# Substitutions in a minibinder against a DUF5615 domain-containing protein

Target, a bacterial DUF5615 domain-containing protein: MKLLLDHNLSPKLVSRLADLYPGSSHVYLLGLETADDRAVWEYARQGGYTVVSKDSDYNDLSVLLGFPPKLVWIRRGNCSVREIEAILRVHHAEVASFLENPESGMLILL

Starting binder: GEEVYLIPKPDGLVMILKYGNATVTLFLSLERKFTISVNGKVVREIPISEEVTKENYRKIMDKLFRKYYDESIEALEENQ

Here is the predicted structure of the unmutated complex.
């Protein structure tokens, strides 16, 4: 399960979650920090990433274009890096199940 | 967390949000009607002023999802 973290998430999460989400990356680490959302979406599709974001920007791409890539949308207010890490750790089994579901393209974590 | 399903049907487009113990169903009909259901009960019915076709209903559903998502979540919380 490799994640592509959007610019609204800390790149520190890549190393913090490497035990559960090996091969994950961040738009800053891939040189995509100024790319538009469509370009990030296409990169994730080609690279076999699951997109993770805190905002609604990728929801329309998921609805309009379908999956892959799949989207994990963390719909929390202001969260620290540690809170986001905890969410992704607590929900790891759920994310794994979601990624294997051939009918669902978006998972919303509250 | 909750999973989102997007399901084409012969008569429209269904989006399902499974959230907690509740299921929210958004149905966009080719007959220009949009319904929001919570656990099988219709809670809102909205006529759509534009033509709904299989070529455009994903775009229309995206707008409706954005517009009514927060209201749908509030309804789920009130029913839990």
């Amino acid at each position: 399960m490799k994640l592509l973290l959007d610019h609204n998430l800390s790149p520190k999460l890549v190393s913090r979650l490497a035990d559960l989400y090996p091969g994950s990356s961040h738009v800053y680490l891939l040189g995509l920090e100024t790319a538009d959302d469509r370009a990030v979406w296409e990169y994730a599709r080609q690279g076999g990433y699951t997109v993770v974001s805190k905002d609604s920007d990728y929801n329309d791409l998921s609805v309009l274009l379908g999956f892959p890539p799949k989207l994990v949308w963390i719909r929390r207010g202001n969260c620290s890096v540690r809170e986001i890490e905890a969410i992704l750790r607590v929900h790891h089994a759920e994310v794994a199940s979601f990624l294997e579901n051939p009918e669902s393209g978006m998972l919303i974590l509250l | 967390g909750e999973e989102v399903y997007l399901i084409p049907k012969p008569d429209g487009l269904v989006m399902i949000l499974k959230y907690g113990n509740a299921t929210v169903t958004l149905f966009l009909s080719l007959e220009r009607k949009f319904t929001i259901s919570v656990n099988g009960k219709v809670v809102r019915e909205i006529p759509i002023s534009e033509e709904v076709t299989k070529e455009n209903y994903r775009k229309i559903m995206d707008k409706l999802f954005r517009k009514y998502y927060d209201e749908s979540i509030e309804a789920l919380e009130e029913n839990q």

Nothing here was measured: all structures and effects on binding were predicted by a model.

1. The V4→I, Y69→F, E74→K mutant's affinity probably fell below that of the starting design. Binder V4, on the first strand, had made backbone hydrogen bonds to target S104 and M106 and rested against M106 and I108. On the binder's helix, Y69 had leaned on target R75 and I108, while E74 had no steady partner. The mutant could not be placed reliably on the target, so the cause stayed unclear.

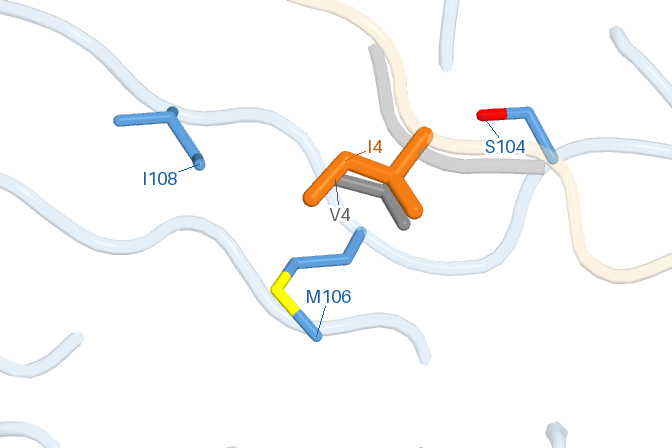
Binder V4→I beside target S104, M106 and I108, with the old side chain gray, the new one orange and target residues blue. The close-ups each come from a single predicted structure, whose polar contacts are dashed; only those that persist from model to model count as bonds in the text.

2. The predicted consequence of L6→Y with D70→E was weakened binding. Binder L6, on the first strand, had touched target V63, and the binder's helix residue D70 had formed a salt bridge with target R75. Both replacements were longer and may have fitted poorly, but there was no dependable model of the complex to check. The start remained the best design so far.

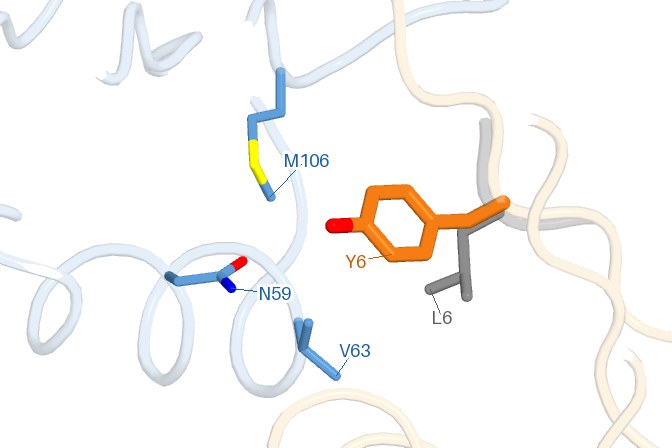
Binder L6→Y near target N59, V63 and M106.

3. Following D62→A, the binder was expected to hold the target far more tightly. This helix aspartate had sat against target D60 and V63, putting two negative charges close together. Alanine kept both contacts without the charge, so relief of repulsion was the likely explanation. New packing also appeared, with binder E2, M61 and F65 meeting target I108, V63 and M106, respectively. The substitution was carried forward.

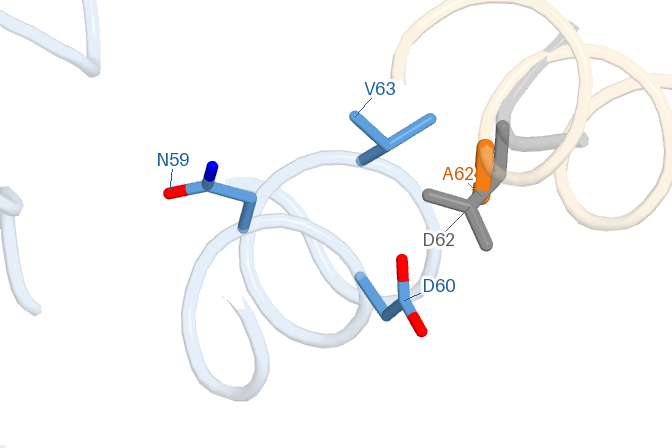
Binder D62→A with target N59, D60 and V63.

4. With E3→Q, I7→K and Y69→D, affinity probably rose above that of the best design so far. On the binder's first strand, Q3 kept glutamate's contact with target F98 and hydrogen bond to N101 and added a hydrogen bond to S104. Binder K7 only grazed target E103, where isoleucine had made no steady contact. Binder D69 still touched target W73 but gave up R75 and I108, which binder I73 took over. All three substitutions were kept, and none could be credited alone.

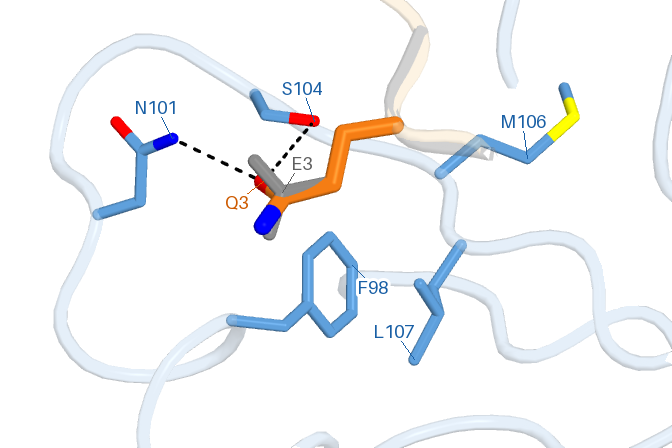
Binder E3→Q among target F98, N101 and S104.

5. The computed result of Y5→I was roughly preserved binding. On the binder's first strand, isoleucine lay against target loop residues E103 and S104 as tyrosine had, but lost the hydrogen bond to target N101. That suggested the bond contributed little, as is common where water competes for the same groups. Y5 stayed.

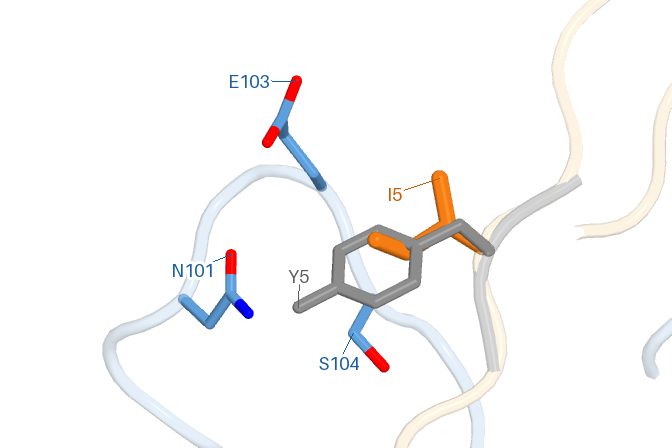
Binder Y5→I next to target N101, E103 and S104.

6. After Q3→Y and V4→H, the binder was predicted to bind much less tightly. Binder Q3 had hydrogen-bonded to target N101 and S104, and binder V4 had paired backbone to backbone with target G105 and M106. Two bulky rings side by side could have disturbed that strand pairing, although no trustworthy bound structure emerged to show it. Both were dropped.

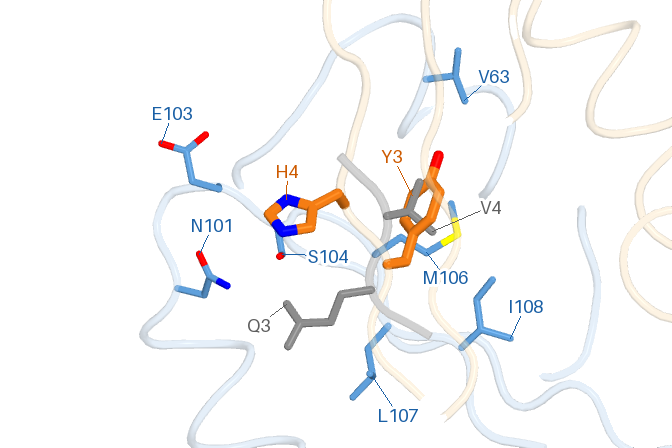
Binder Q3→Y and V4→H with target V63, N101, S104, M106 and I108.

7. The affinity of the V4→W, L6→I mutant probably sank far below that of the best design so far. These residues shared one face of the binder's strand, V4 against target M106 and I108, and L6 against target V63. Tryptophan may have been too large there, or isoleucine's branching awkward. The binding geometry was too uncertain to tell, and neither was kept.

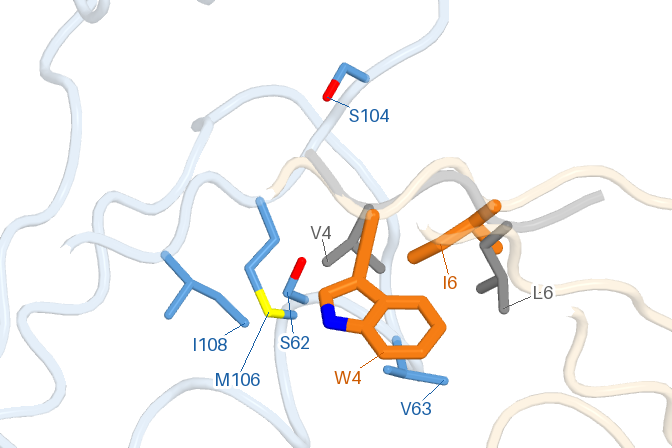
Binder V4→W and L6→I near target V63, M106 and I108.

8. The modelled effect of L6→Q, K54→D and E77→L was greatly weakened binding. The binder's loop residue K54 had made no steady contact, and its helix residue E77 had only brushed target L110. That made the polar replacement of binder L6, beside the nonpolar target V63, the natural suspect. Without a reliable complex or a single substitution, it remained a suspicion. The set was discarded.

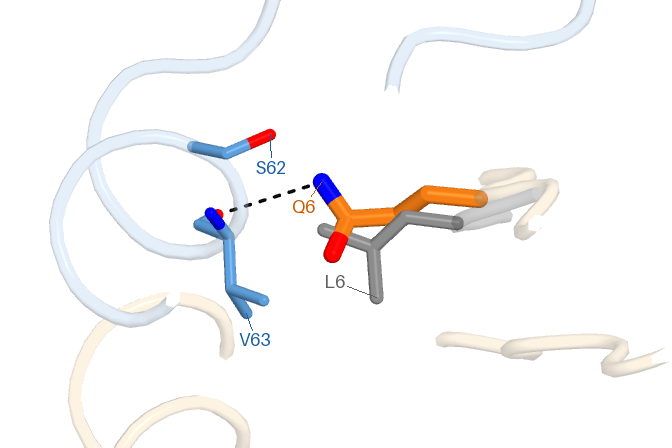
Binder L6→Q beside target S62 and V63.

9. Following G1→S, E2→M and I73→V, the binder was expected to bind about as tightly as the best design so far. At the binder's N-terminus, serine added a side-chain hydrogen bond to target E94 and touched L107. Binder M2 kept the backbone bond to target I108 but shifted its packing from I108 to L110, and the shorter V73 on the binder's helix also lost target I108. Gains and losses may have cancelled, and none of the three was adopted.

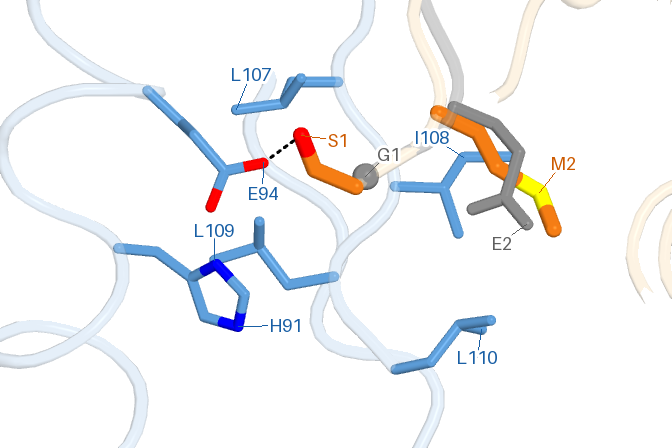
Binder G1→S and E2→M with target E94, L107, I108 and L110.

10. With E2→Q, R58→I and D70→E, affinity probably dropped far below that of the best design so far. Binder Q2 retained its backbone bond to target I108 but no longer packed there. On the binder's helix, I58 touched target V63 and L64 but could not replace arginine's hydrogen bond to the V63 backbone. Binder E70 maintained the salt bridge to target R75. Binder V4 also lost its bond to target G105, and binder M61 its contact with target V63, suggesting a poorer overall seating. The mutant was set aside.

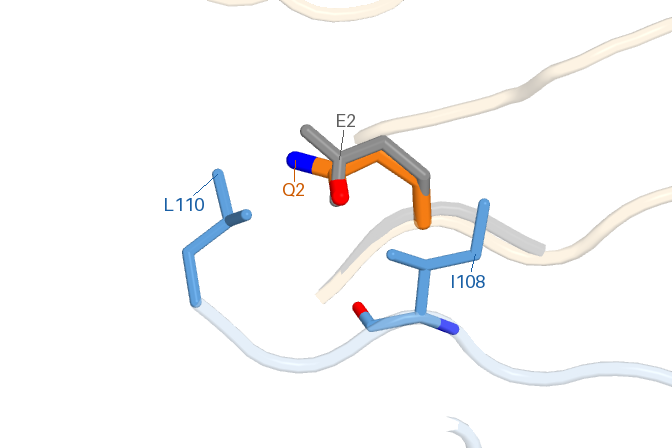
Binder E2→Q near target I108 and L110.

11. The predicted consequence of M15→Q, R58→A and D70→E was much weaker binding. M15, on the binder's second strand, had rested on target V63, which glutamine hardly reached. Binder A58 touched target V63 and L64 but lacked the hydrogen bond to the V63 backbone. Binder E70 now only skimmed target R75, which paired with binder D69 instead. Losing R58 and lengthening D70 were common to this mutant and the previous one, making both plausible causes without separating them. Nothing was carried forward.

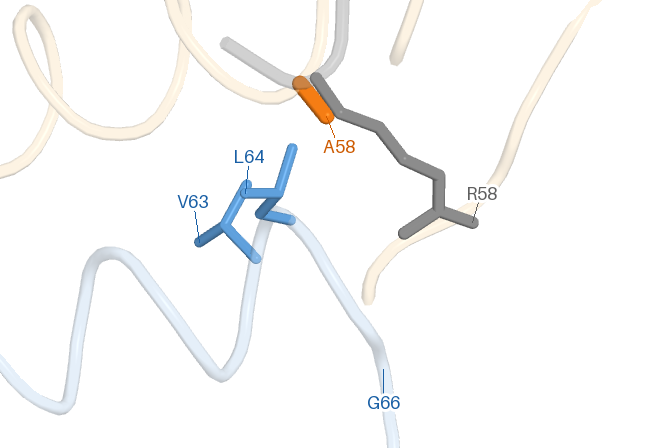
Binder R58→A beside target V63, L64 and G66.

12. After R66→K, the binder was predicted to hold on about as tightly as before. This helix arginine had hydrogen-bonded to target S56 and formed salt bridges with target D57 and D60. Lysine kept only the bridge to D60, so a positive charge near that aspartate appeared to be enough. R66 was retained.

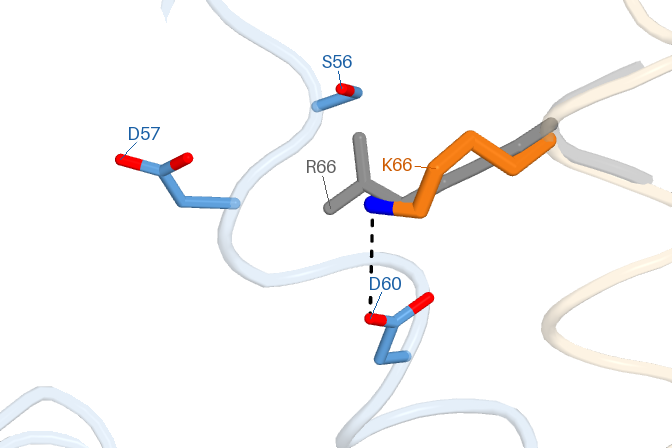
Binder R66→K with target S56, D57 and D60.

13. The E2→I, E77→K mutant's affinity probably climbed above that of the best design so far. Binder I2 kept the backbone bond and packing with target I108 and also reached L110. Binder K77 settled against target L110, which glutamate had only brushed, and binder Y19 joined in, although binder I73 lost target I108. Better burial of the target's terminal leucine was a reasonable explanation, with the share of each substitution unknown. Both were kept.

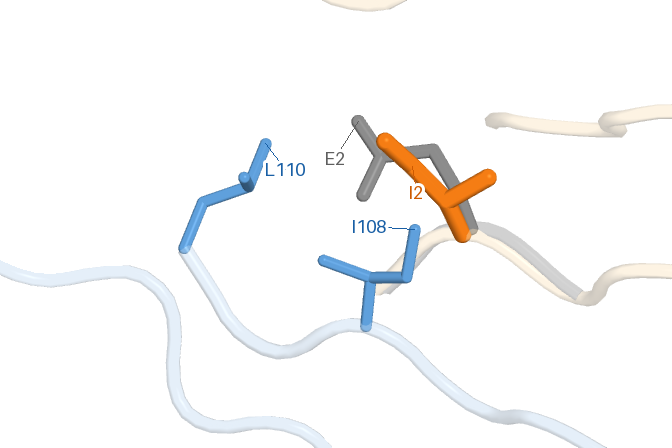
Binder E2→I next to target I108 and L110.

14. The computed effect of I2→K with Y19→T was weakened binding. Binder K2 held the backbone bond to target I108 and the contact with L110, but no longer packed against I108. On the binder's second strand, the small T19 lost tyrosine's contact with target L110. Together they probably left this hydrophobic patch less covered, and both were rejected.

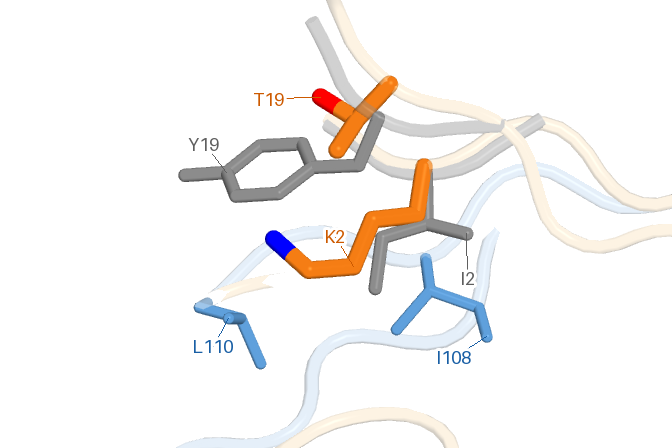
Binder I2→K and Y19→T with target I108 and L110.

15. Following Q3→R, the binder was expected to bind about as tightly as the best design so far. Arginine still lay against target F98, and traded glutamine's hydrogen bonds to target N101 and S104 for one to S97. The position seemed able to use different polar partners. Q3 stayed.

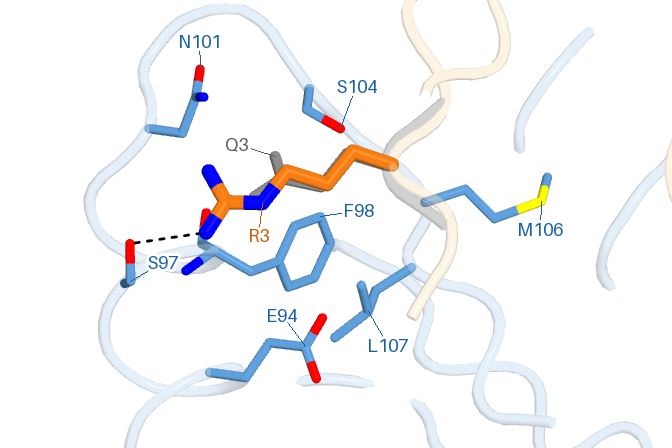
Binder Q3→R among target S97, F98, N101 and S104.

16. The V4→Y mutant's affinity probably fell below that of the best design so far. Tyrosine preserved the backbone bonds to target S104, G105 and M106 and still touched M106, but it left target I108 for V63 and G105. Binder F65 meanwhile lost its packing against target W73 and M106. The ring probably crowded the space between the binder's strand and helix, so V4 was retained.

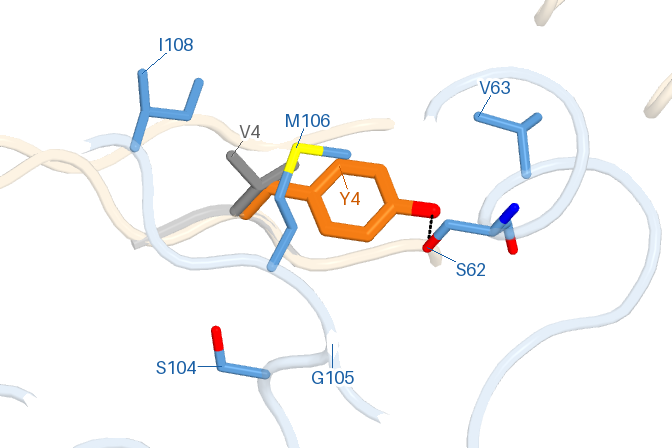
Binder V4→Y near target V63, G105, M106 and I108.

The best design overall was mutant 13, predicted to bind far better than the start. It carried E2→I, E3→Q, I7→K, D62→A, Y69→D and E77→K.

Final binder: GIQVYLKPKPDGLVMILKYGNATVTLFLSLERKFTISVNGKVVREIPISEEVTKENYRKIMAKLFRKYDDESIEALKENQ

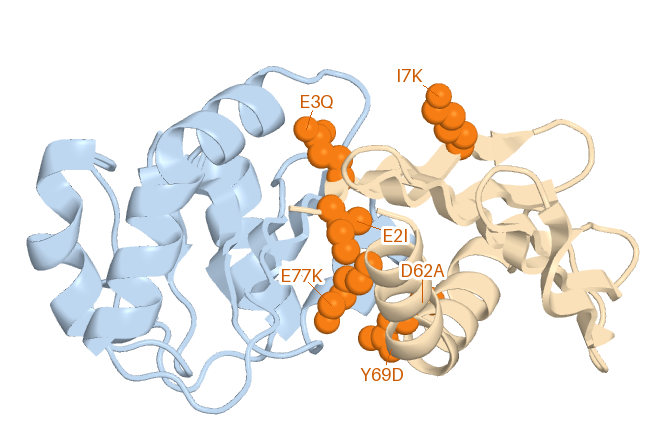
The whole final complex, with the target pale blue, the binder pale orange and side chains that differ from the start as orange spheres.

The predictions favored a binder whose first strand paired with the target's G105 to I108 stretch through the backbones of binder positions 2 and 4. They preferred a compact valine at 4 and leucine at 6, though 6 was never changed alone. Binder position 3 accepted glutamine or arginine against target F98, and position 5 accepted tyrosine or isoleucine. Around target I108 and L110, the favored arrangement was nonpolar cover from binder I2, helped at L110 by Y19, I73 and the long side chain of K77.

On the binder's helix, the clearest preference was for a small, uncharged residue at 62 facing target D60, with arginine or lysine at 66 supplying the opposite charge. The favored designs also kept binder R58 bonded to the backbone of target V63, binder M15 against that valine, and binder D70 paired with target R75, though this evidence came from combined substitutions. The things to avoid for predicted affinity were an acid at binder position 62, a bulky ring at 4 and, less certainly, polar replacements for the binder's L6 and M15 beside target V63.